Client: I have a nanobody designed against an FkbM family methyltransferase from Erythrobacteraceae. How does it sit?

Target, possibly a single domain: MFLMTLGRVWRRTNRLISRAWLSTQVEPNDYRFERFGKGHNAWWTLADIQAGKVAYCGGVGRDATFDFELAERKGMDVHAFDPTPSSIEYMEAENQGRIRFHPWGMLDRDHVIRFYSSHNPADKIWFVENLHASDIFIEAHVFTVATIMEKLGHEQIELLKIDIEGSWGQVLGRMLVDRIFPRIVCVEFDSPAPLPRVRKTVKALKNAGYVLAQREKENCVFVRETR

Starting nanobody: QVQLVESGGGLVQAGGSLRLSCAASGRTFGLKMMAWFRQAPGKEREFVAAVTSYMVTIYADSVKGRFTISRDNAKNTVFLQMNSLKPEDTAVYYCAAGNFSLFGLRIESVDYWGQGTQVTVSS

Here is the predicted structure of the unmutated complex.
């Protein structure tokens, strides 16, 4: 208890409230689900995904086992997106051509961000602000889903996974405004996840024809059938 | 064995521009990083810019907003567009390549060096 700040208590409380509400929103369905990835980063998604279909995975962190298994077990054309230096280093080491990786961010507008190194490069920490007067920086592009699709020549997305701290509402909101409707949306409603933000996003997805078909904690699977 | 050949150096007035090129040949399969370093007379070789195979760009703060690095993976060629040149940019510019990390842009980490191309910026 003493180890938690008021901000951490507030975030934990909001997460628990949103999780409880999400548990009431799962709709009865006959979909079959399959688990991909390893450990605590594993996710459920639809078992009937098909080879050659496009998957976009936003947010890699240092674990792309879900993304790799979509490609290797299901034959999907998998594209992963993460602009952070630690994720880029991870993918340079672990990908080895298994999926298509792009060092791009996702948000509700196209722009450029800069990451500045820490004073000690061995810490492998990069900052968006130049807090340590660093001698070097990395430039990274951030795009909307629509811009990514244009750049990659894709007209349809079968599966979109959003595992991006703090940005899931902006990404999904802009995607829906742009009239882009992946069949499957996998989203983690991670911090900050106050109930009003979560409800707004879930309502927007439902209004676009999605049903919440599966949930594991904050990891939600939405499905939209065009027929 | 990788061979790096630089071109595009020369003499230019302050405020001018130059574009450097470096073509890699030989066993170029899987080169993760291509970069530019420079060495001014009487100074140690220093990092200028780098680009990974995923097109992530890294810059020394001293060239921020003036230099742009780019890469053509199909041709194994790296470019350095140098704008708003200053006399202190005068140096021999070296192409570098290897598998060195985003977290360790050091001379000791470079696997292959080019011969260098002279850039001279007159005041």
């Amino acid at each position: 208890m003493f180890l938690m700040t008021l901000g951490r208590v507030w975030r934990r409380t909001n997460r628990l409230i949103s999780r409880a509400w999400l548990s009431t929103q799962v709709e009865p369905n006959d979909y079959r689900f399959e688990r991909f990835g390893k450990g605590h980063n594993a996710w459920w998604t639809l078992a009937d995904i098909q080879a050659g279909k496009v998957a976009y995975c936003g947010g890699v962190g240092r674990d792309a086992t879900f993304d790799f298994e979509l490609a290797e077990r299901k034959g999907m054309d998998v594209h992963a997106f993460d602009p952070t230096p630690s994720s880029i280093e991870y993918m340079e080491a672990e990908n080895q051509g298994r999926i298509r990786f792009h060092p791009w961010g996702m948000l509700d507008r196209d722009h450029v961000i800069r990451f500045y190194s820490s004073h000690n490069p061995a810490d492998k920490i990069w900052f968006v602000e130049n807090l340590h007067a660093s001698d070097i920086f990395i430039e990274a592009h951030v795009f909307t889903v629509a811009t990514i699709m244009e750049k990659l020549g894709h007209e349809q997305i079968e599966l979109l996974k959003i595992d991006i701290e703090g940005s899931w509402g902006q990404v999904l909101g802009r995607m829906l405004v742009d009239r882009i409707f992946p069949r499957i949306v996998c989203v983690e409603f991670d911090s900050p996840a106050p109930l009003p933000r979560v409800r707004k996003t879930v309502k927007a997805l439902k209004n676009a024809g999605y049903v919440l078909a599966q949930r594991e904690k904050e990891n939600c699977v939405f499905v939209r059938e065009t027929r | 064995q990788v061979q790096l050949v630089e071109s595009g150096g020369g003499l230019v007035q302050a405020g001018g521009s130059l574009r450097l090129s470096c073509a890699a040949s030989g066993r170029t399969f899987g080169l993760k990083m291509m970069a530019w370093f420079r060495q001014a007379p009487g100074k140690e070789r220093e990092f200028v810019a780098a680009v990974t195979s995923y097109m992530v760009t890294i810059y020394a703060d001293s060239v921020k907003g003036r230099f742009t690095i780019s890469r053509d993976n199909a041709k194994n060629t790296v470019f350095l567009q140098m704008n708003s040149l200053k006399p202190e940019d005068t140096a021999v510019y070296y192409c570098a390549a290897g598998n060195f990390s985003l977290f360790g842009l050091r001379i000791e980490s470079v696997d292959y060096w080019g011969q260098g191309t002279q850039v001279t910026v007159s005041s």

Consultant: All structures and outcomes here are computed, and none has been measured. Numbering runs sequentially along each chain, without an antibody scheme.

The nanobody's Thr57 and Tyr59 in CDR2 and framework Asp61 form backbone hydrogen bonds with the target's Glu139, Phe137 and Asp135, along a strand and its adjoining loop. Framework Phe47 and Lys64 flank this pairing. CDR2's Tyr54 and Val56 and CDR3's Leu102 and Phe103 lie around the target helix bearing Ile88. This design is our initial reference.

Client: Would tryptophan in place of Tyr59, with glutamine in place of Leu102, disrupt binding?

Consultant: Yes, binding is predicted to suffer. In the reference, Tyr59 rests on the target's Phe137 and Glu139, and Leu102 on its Ile88. The variant has no dependable pose. A polar glutamine may suit Ile88 poorly, but this pair cannot separate the two effects.

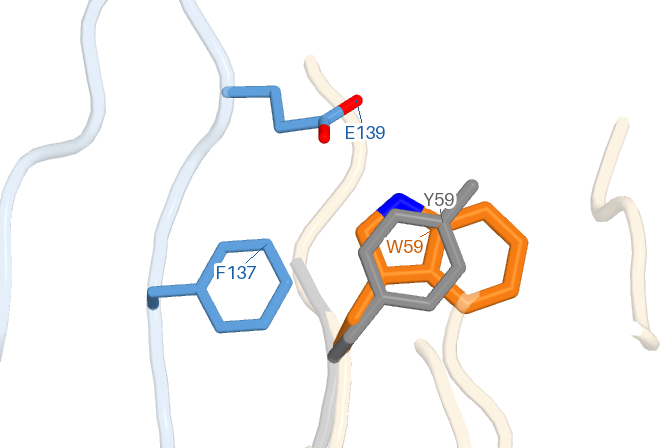
Tryptophan in place of Tyr59 near the target's Phe137 and Glu139, with the old side chain gray, the new one orange and target residues blue. Throughout, dashed lines are the polar contacts of just the one model drawn; the text follows the consensus of the predictions, so the two can differ.

Client: Can tyrosine in place of Ile58 be regarded as beneficial?

Consultant: No, it is predicted to be detrimental. Ile58 lies against the target's Ile138, between two nanobody residues that bond to the strand. With tyrosine the placement becomes uncertain, perhaps because the larger ring crowds that pairing.

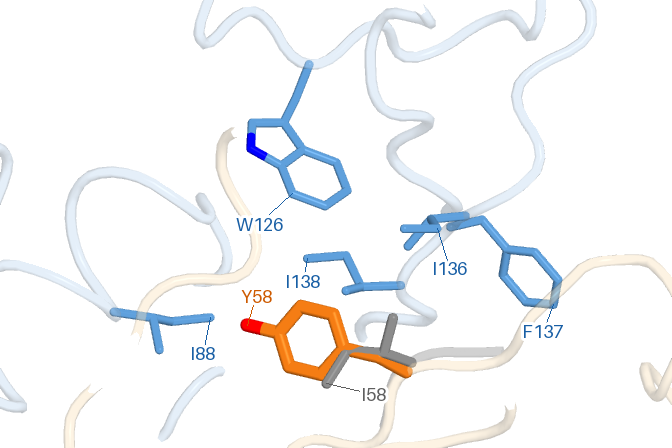
Tyrosine in place of Ile58, with the target's Trp126, Ile136 and Ile138.

Client: If a variant had serine in place of Phe29 and isoleucine in place of Val56, would it beat the reference?

Consultant: Probably not; it is expected to fall short. Phe29 in CDR1 has no consistent target contact, while Val56 nestles against the target's Ile88 and Pro103. No reliable pose emerges. Isoleucine could overfill that space, or serine could unsettle CDR1.

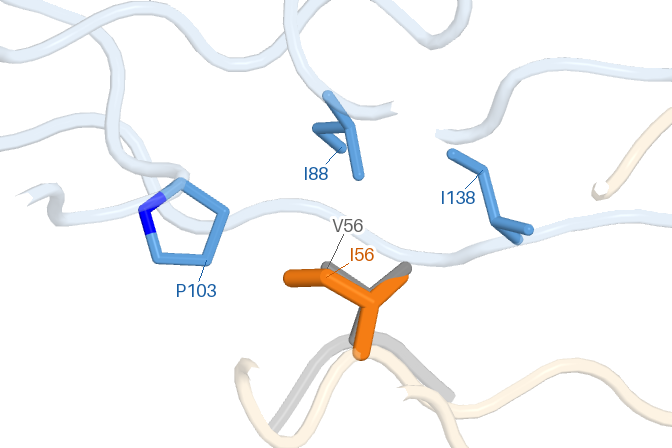
Isoleucine in place of Val56, with the target's Ile88, Pro103 and Ile138.

Client: Would tryptophan in place of Tyr59 disrupt binding on its own?

Consultant: No, predicted binding looks undisturbed. Tryptophan keeps the backbone bond and packing with the target's Phe137 but loses the packing on Glu139. The nanobody's Lys32 and Tyr54 gain contacts with the target's Glu92 and Met91 respectively, while its Lys64 loses a hydrogen bond to the target's Tyr116. The reference stays, and glutamine at 102 becomes the likelier cause of the earlier setback.

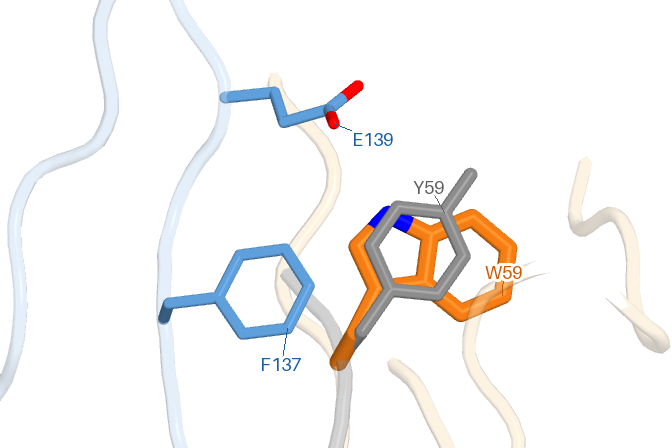
Tryptophan in place of Tyr59, with the target's Phe137 and Glu139.

Client: Does threonine in place of Ser101 help engage the target?

Consultant: No, the prediction is unfavorable. This CDR3 serine makes no lasting target contact, yet the variant has no convincing pose. The contacts leave that unexplained.

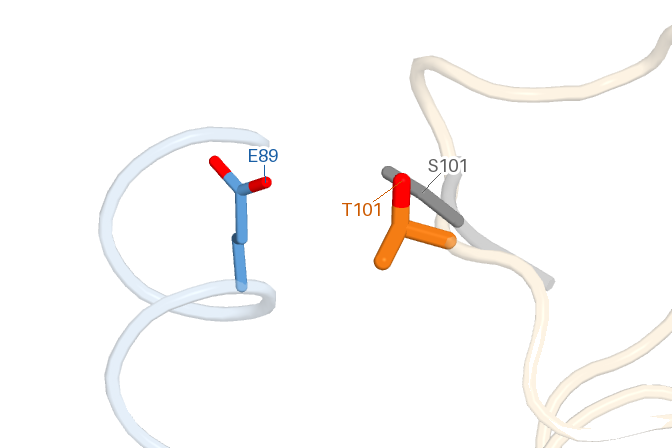
Threonine in place of Ser101, with the target's Glu89.

Client: Would a variant with aspartate in place of Lys32 outdo the reference?

Consultant: Probably not; it is modelled as weaker, with an unresolved pose. Lys32 in CDR1 has no regular contact in the reference, but it lies near the target's Glu92, which a negative charge might repel.

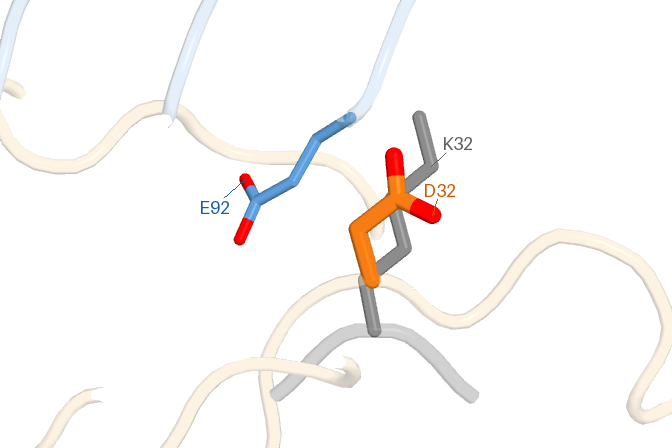
Aspartate in place of Lys32, with the target's Glu92.

Client: Would asparagine in place of Tyr54, with tryptophan in place of Tyr59, disrupt binding?

Consultant: Yes, disruption is predicted. Tyr54 covers the target's Glu92, Phe101 and Pro103 and hydrogen-bonds to its Asn95, whereas the variant cannot be placed reliably. Since Trp59 alone is tolerated, suspicion falls on asparagine, plausibly too small and polar for this partly hydrophobic patch.

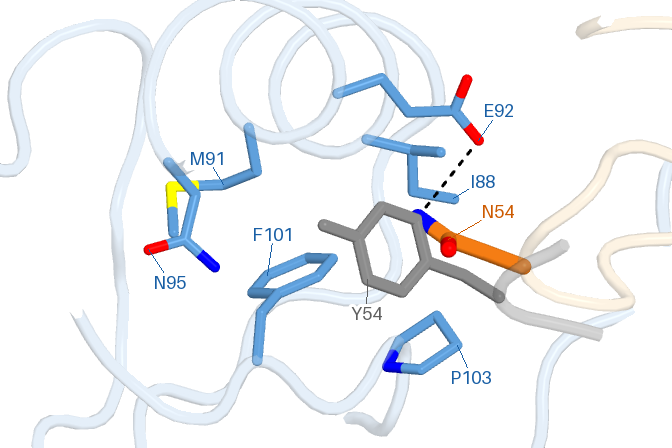
Asparagine in place of Tyr54, with the target's Glu92, Asn95, Phe101 and Pro103.

Client: Are phenylalanine in place of Leu102 and serine in place of Phe103 beneficial together?

Consultant: Yes, a benefit is predicted, and both carry forward into a new reference. Where Leu102 meets only the target's Ile88, Phe102 spans Pro85, Ile88, Glu89 and Ile138, and its backbone hydrogen-bonds to Glu89. Ser103 gives up the old ring's packing on the target's Pro85, Glu89, Lys124 and Trp126, merely brushing that area. The nanobody's Tyr54 also reaches the target's Met91. The ring may fit better one position earlier, bridging helix and strand, though the credit belongs to the pair.

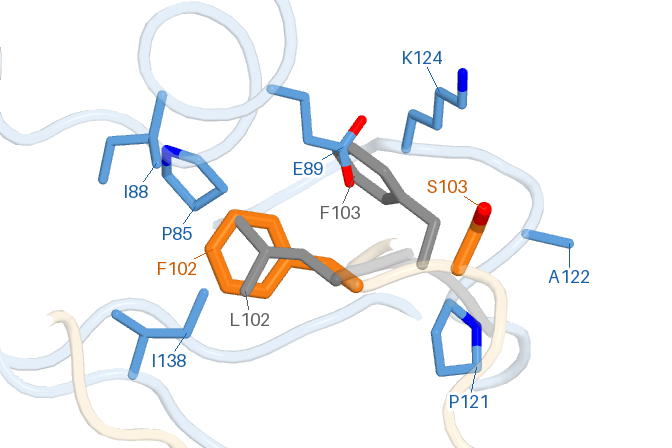
Phenylalanine in place of Leu102 and serine in place of Phe103, with the target's Pro85, Ile88, Glu89, Lys124 and Ile138.

Client: Assuming a variant were built with leucine in place of Tyr54 and phenylalanine in place of Thr57, would it beat that reference?

Consultant: Most likely, yes, by the predictions, so it becomes the reference. Leu54 only grazes the target's Glu92, Phe101 and Pro103, and the contacts with its Met91 and Asn95 disappear. Phe57 keeps threonine's backbone bond to the target's Glu139. These contacts don't account for the gain, and either substitution could be responsible.

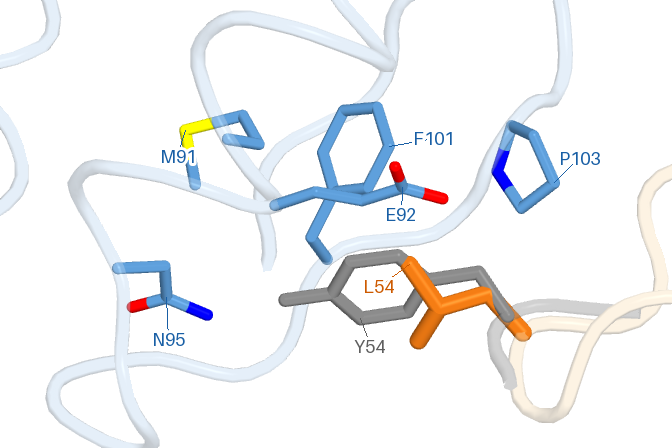
Leucine in place of Tyr54, with the target's Met91, Glu92, Asn95, Phe101 and Pro103.

Client: Would lysine in place of Val56 disrupt binding?

Consultant: Yes, severely in the prediction. Valine sits against the target's Ile88 and Pro103, and with lysine no credible pose remains. A long, charged side chain probably cannot settle into that small nonpolar space.

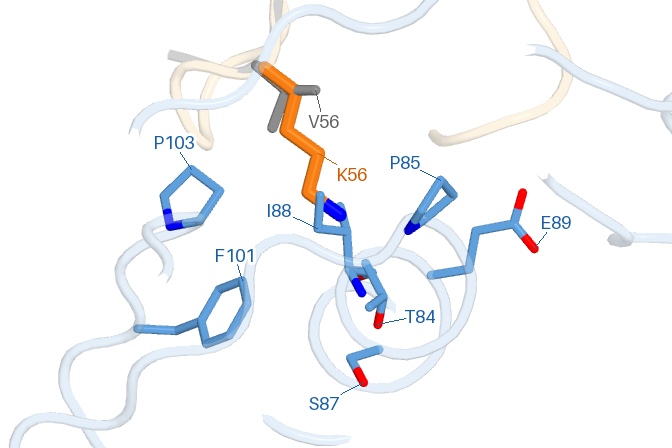
Lysine in place of Val56, laid onto the earlier design's pose, with the target's Ile88, Phe101 and Pro103.

Client: Can tryptophan in place of Leu54 be counted as beneficial?

Consultant: No, it is expected to be detrimental. Tryptophan leans on the target's Glu92 but loses leucine's light touch on Phe101 and Pro103. Its bulk may keep it from those nonpolar residues.

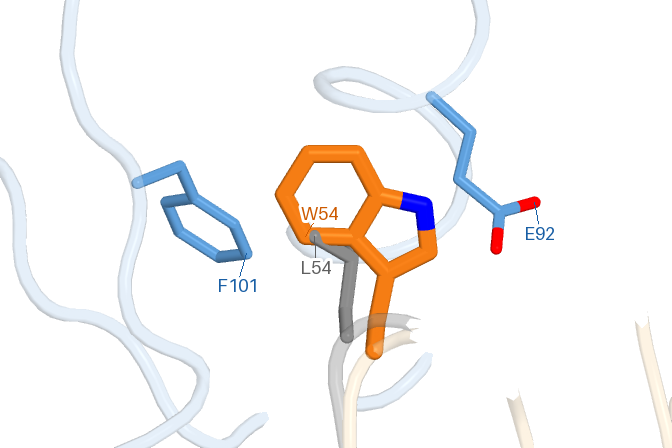
Tryptophan in place of Leu54, with the target's Glu92 and Phe101.

Client: Would a variant with histidine in place of Phe102 bind better than the reference?

Consultant: Probably not; it falls short in the prediction. Histidine keeps the target's Ile138 and picks up Trp126, but loses Pro85, Ile88 and Glu89 on the helix. Like the glutamine variant, this suggests the position needs a hydrophobic side chain.

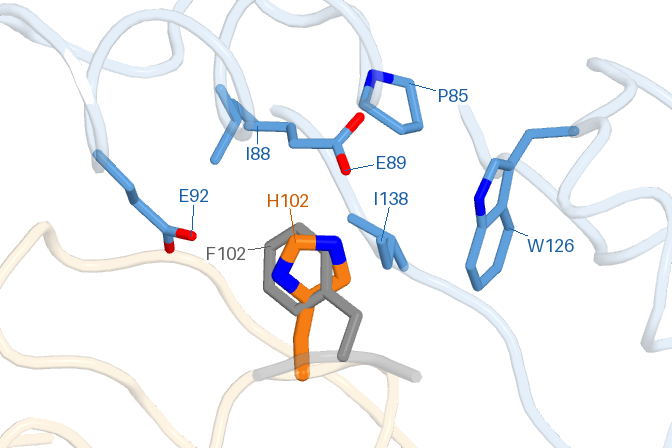
Histidine in place of Phe102, with the target's Pro85, Ile88, Glu89, Trp126 and Ile138.

Client: Would asparagine in place of Phe57, with threonine in place of Ile58, disrupt binding?

Consultant: Yes, the predicted loss is large. In the reference, Phe57 bonds through its backbone to the target's Glu139, and Ile58 lies on its Ile136 and Ile138. The variant finds no trustworthy pose. Threonine offers less nonpolar surface and asparagine is less inclined to form a strand, so either could weaken the pairing.

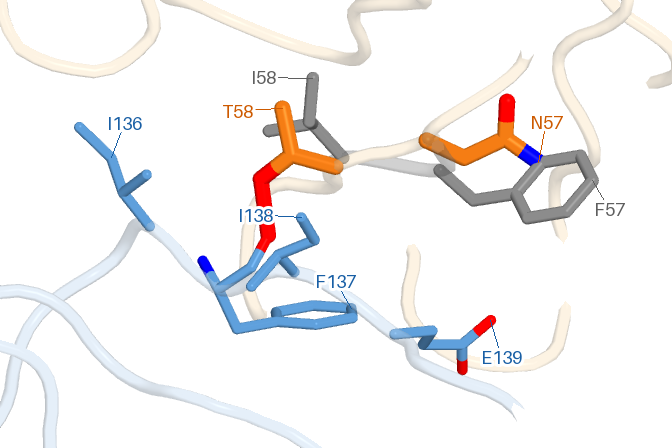
Asparagine in place of Phe57 and threonine in place of Ile58, with the target's Ile136 through Glu139.

Client: Is alanine in place of Ser109 beneficial?

Consultant: No, it is predicted to be inconsequential. Neither side chain at this CDR3 position makes a persistent target contact, so the reference keeps serine.

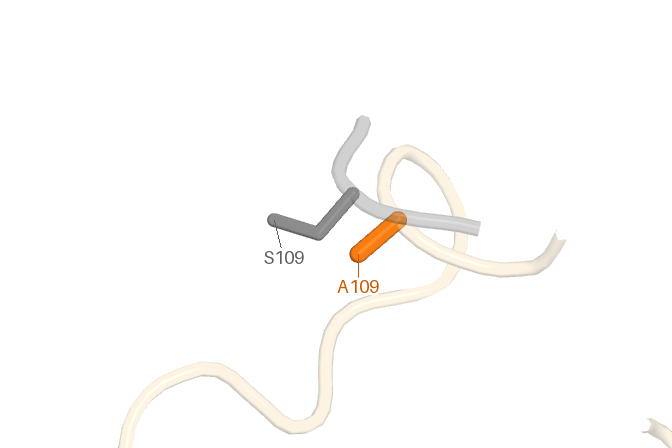
Alanine in place of Ser109, with no target residue close enough to be drawn.

Client: Suppose a variant had glycine in place of Tyr59 and asparagine in place of Leu105. Would it beat the reference?

Consultant: Probably not; it is expected to fall far short, with no well-defined pose. Glycine removes the ring resting on the target's Phe137 and Glu139 and may loosen the bonded backbone. Leu105 in CDR3 only skims the target's Ile136, but its replacement could contribute too.

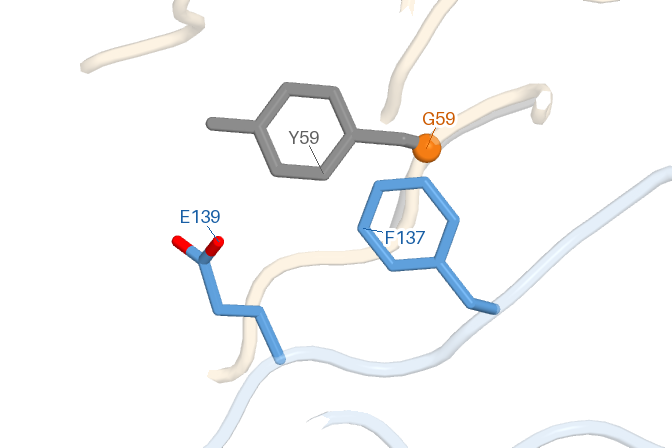
Glycine in place of Tyr59, with the target's Phe137 and Glu139.

Client: Would phenylalanine in place of Val56, with tryptophan in place of Ile58, disrupt binding?

Consultant: Yes, modelled binding is much worse, and the pose is uncertain. Val56 fits against the target's Ile88 and Pro103, and Ile58 against its Ile136 and Ile138. Two large rings probably crowd these spaces, though their separate effects are unknown.

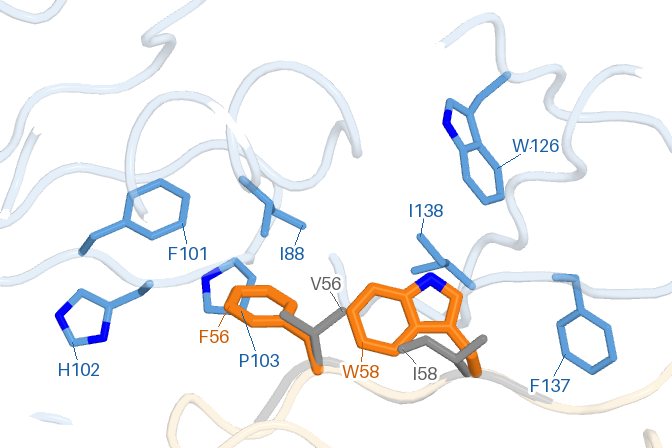
Phenylalanine in place of Val56 and tryptophan in place of Ile58, laid onto the earlier design's pose, with the target's Ile88, Pro103, Trp126 and Ile138.

Client: Can isoleucine in place of Leu54 be regarded as beneficial?

Consultant: Yes, it is predicted to be beneficial, and it carries forward. Leucine's glancing contacts give way to firm packing on the target's Phe101. The two side chains are the same size, so branching nearer the backbone presumably gives the better fit.

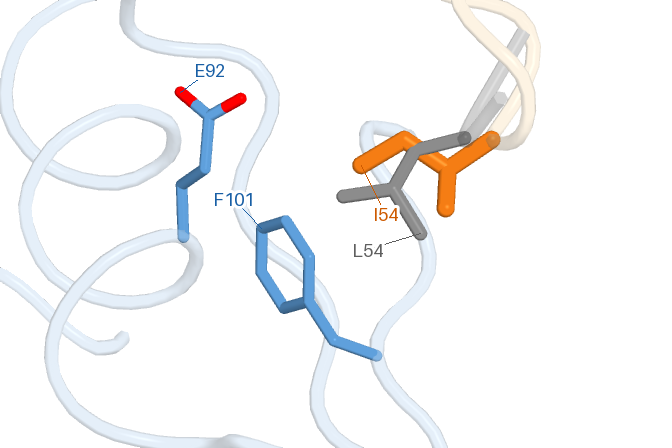
Isoleucine in place of Leu54, with the target's Glu92 and Phe101.

Client: Which design comes out best overall?

Consultant: That one, with Ile54, Phe57, Phe102 and Ser103. Its predicted binding is far better than the starting design's, although confidence in the interface is only moderate.

Final nanobody: QVQLVESGGGLVQAGGSLRLSCAASGRTFGLKMMAWFRQAPGKEREFVAAVTSIMVFIYADSVKGRFTISRDNAKNTVFLQMNSLKPEDTAVYYCAAGNFSFSGLRIESVDYWGQGTQVTVSS

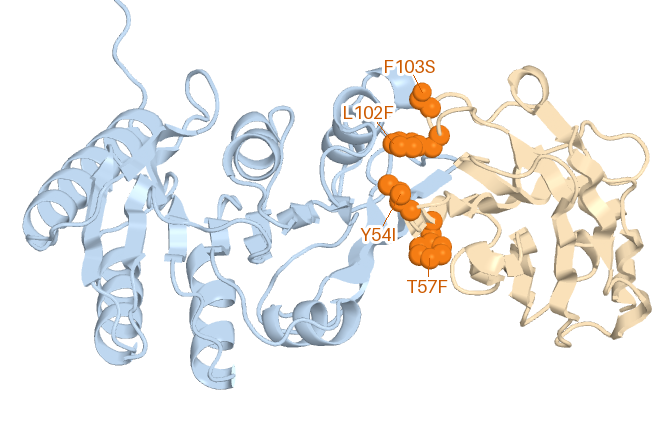
The whole final complex, with the target pale blue, the nanobody pale orange and side chains that differ from the start as orange spheres.

Client: So what does this target want from a binder?

Consultant: The predictions favor backbone pairing from nanobody positions 57, 59 and 61 to the target's Glu139, Phe137 and Asp135. Alongside it, the nanobody's Phe47 rests on the target's Ile136, and its Lys64 bonds to the target's Tyr116, despite a like charge nearby on Arg114.

They favor compact, branched hydrophobic residues in CDR2: Ile54 against the target's Phe101, Val56 against its Ile88 and Pro103, and Ile58 against its Ile138. Position 59 does well with an aromatic ring, either tyrosine or tryptophan. In CDR3, Phe102 bridges the target's helix and strand, with a small serine beside it. Phe57 belongs to the best design, but its own contribution is unresolved.

They argue against polar side chains at nanobody positions 54, 56, 58 and 102, extra bulk at 56 and 58, and tryptophan at 54, though some of that evidence comes from paired substitutions. Aspartate at 32 and threonine at 101 are also disfavored, so a position without direct contact is not automatically free to change.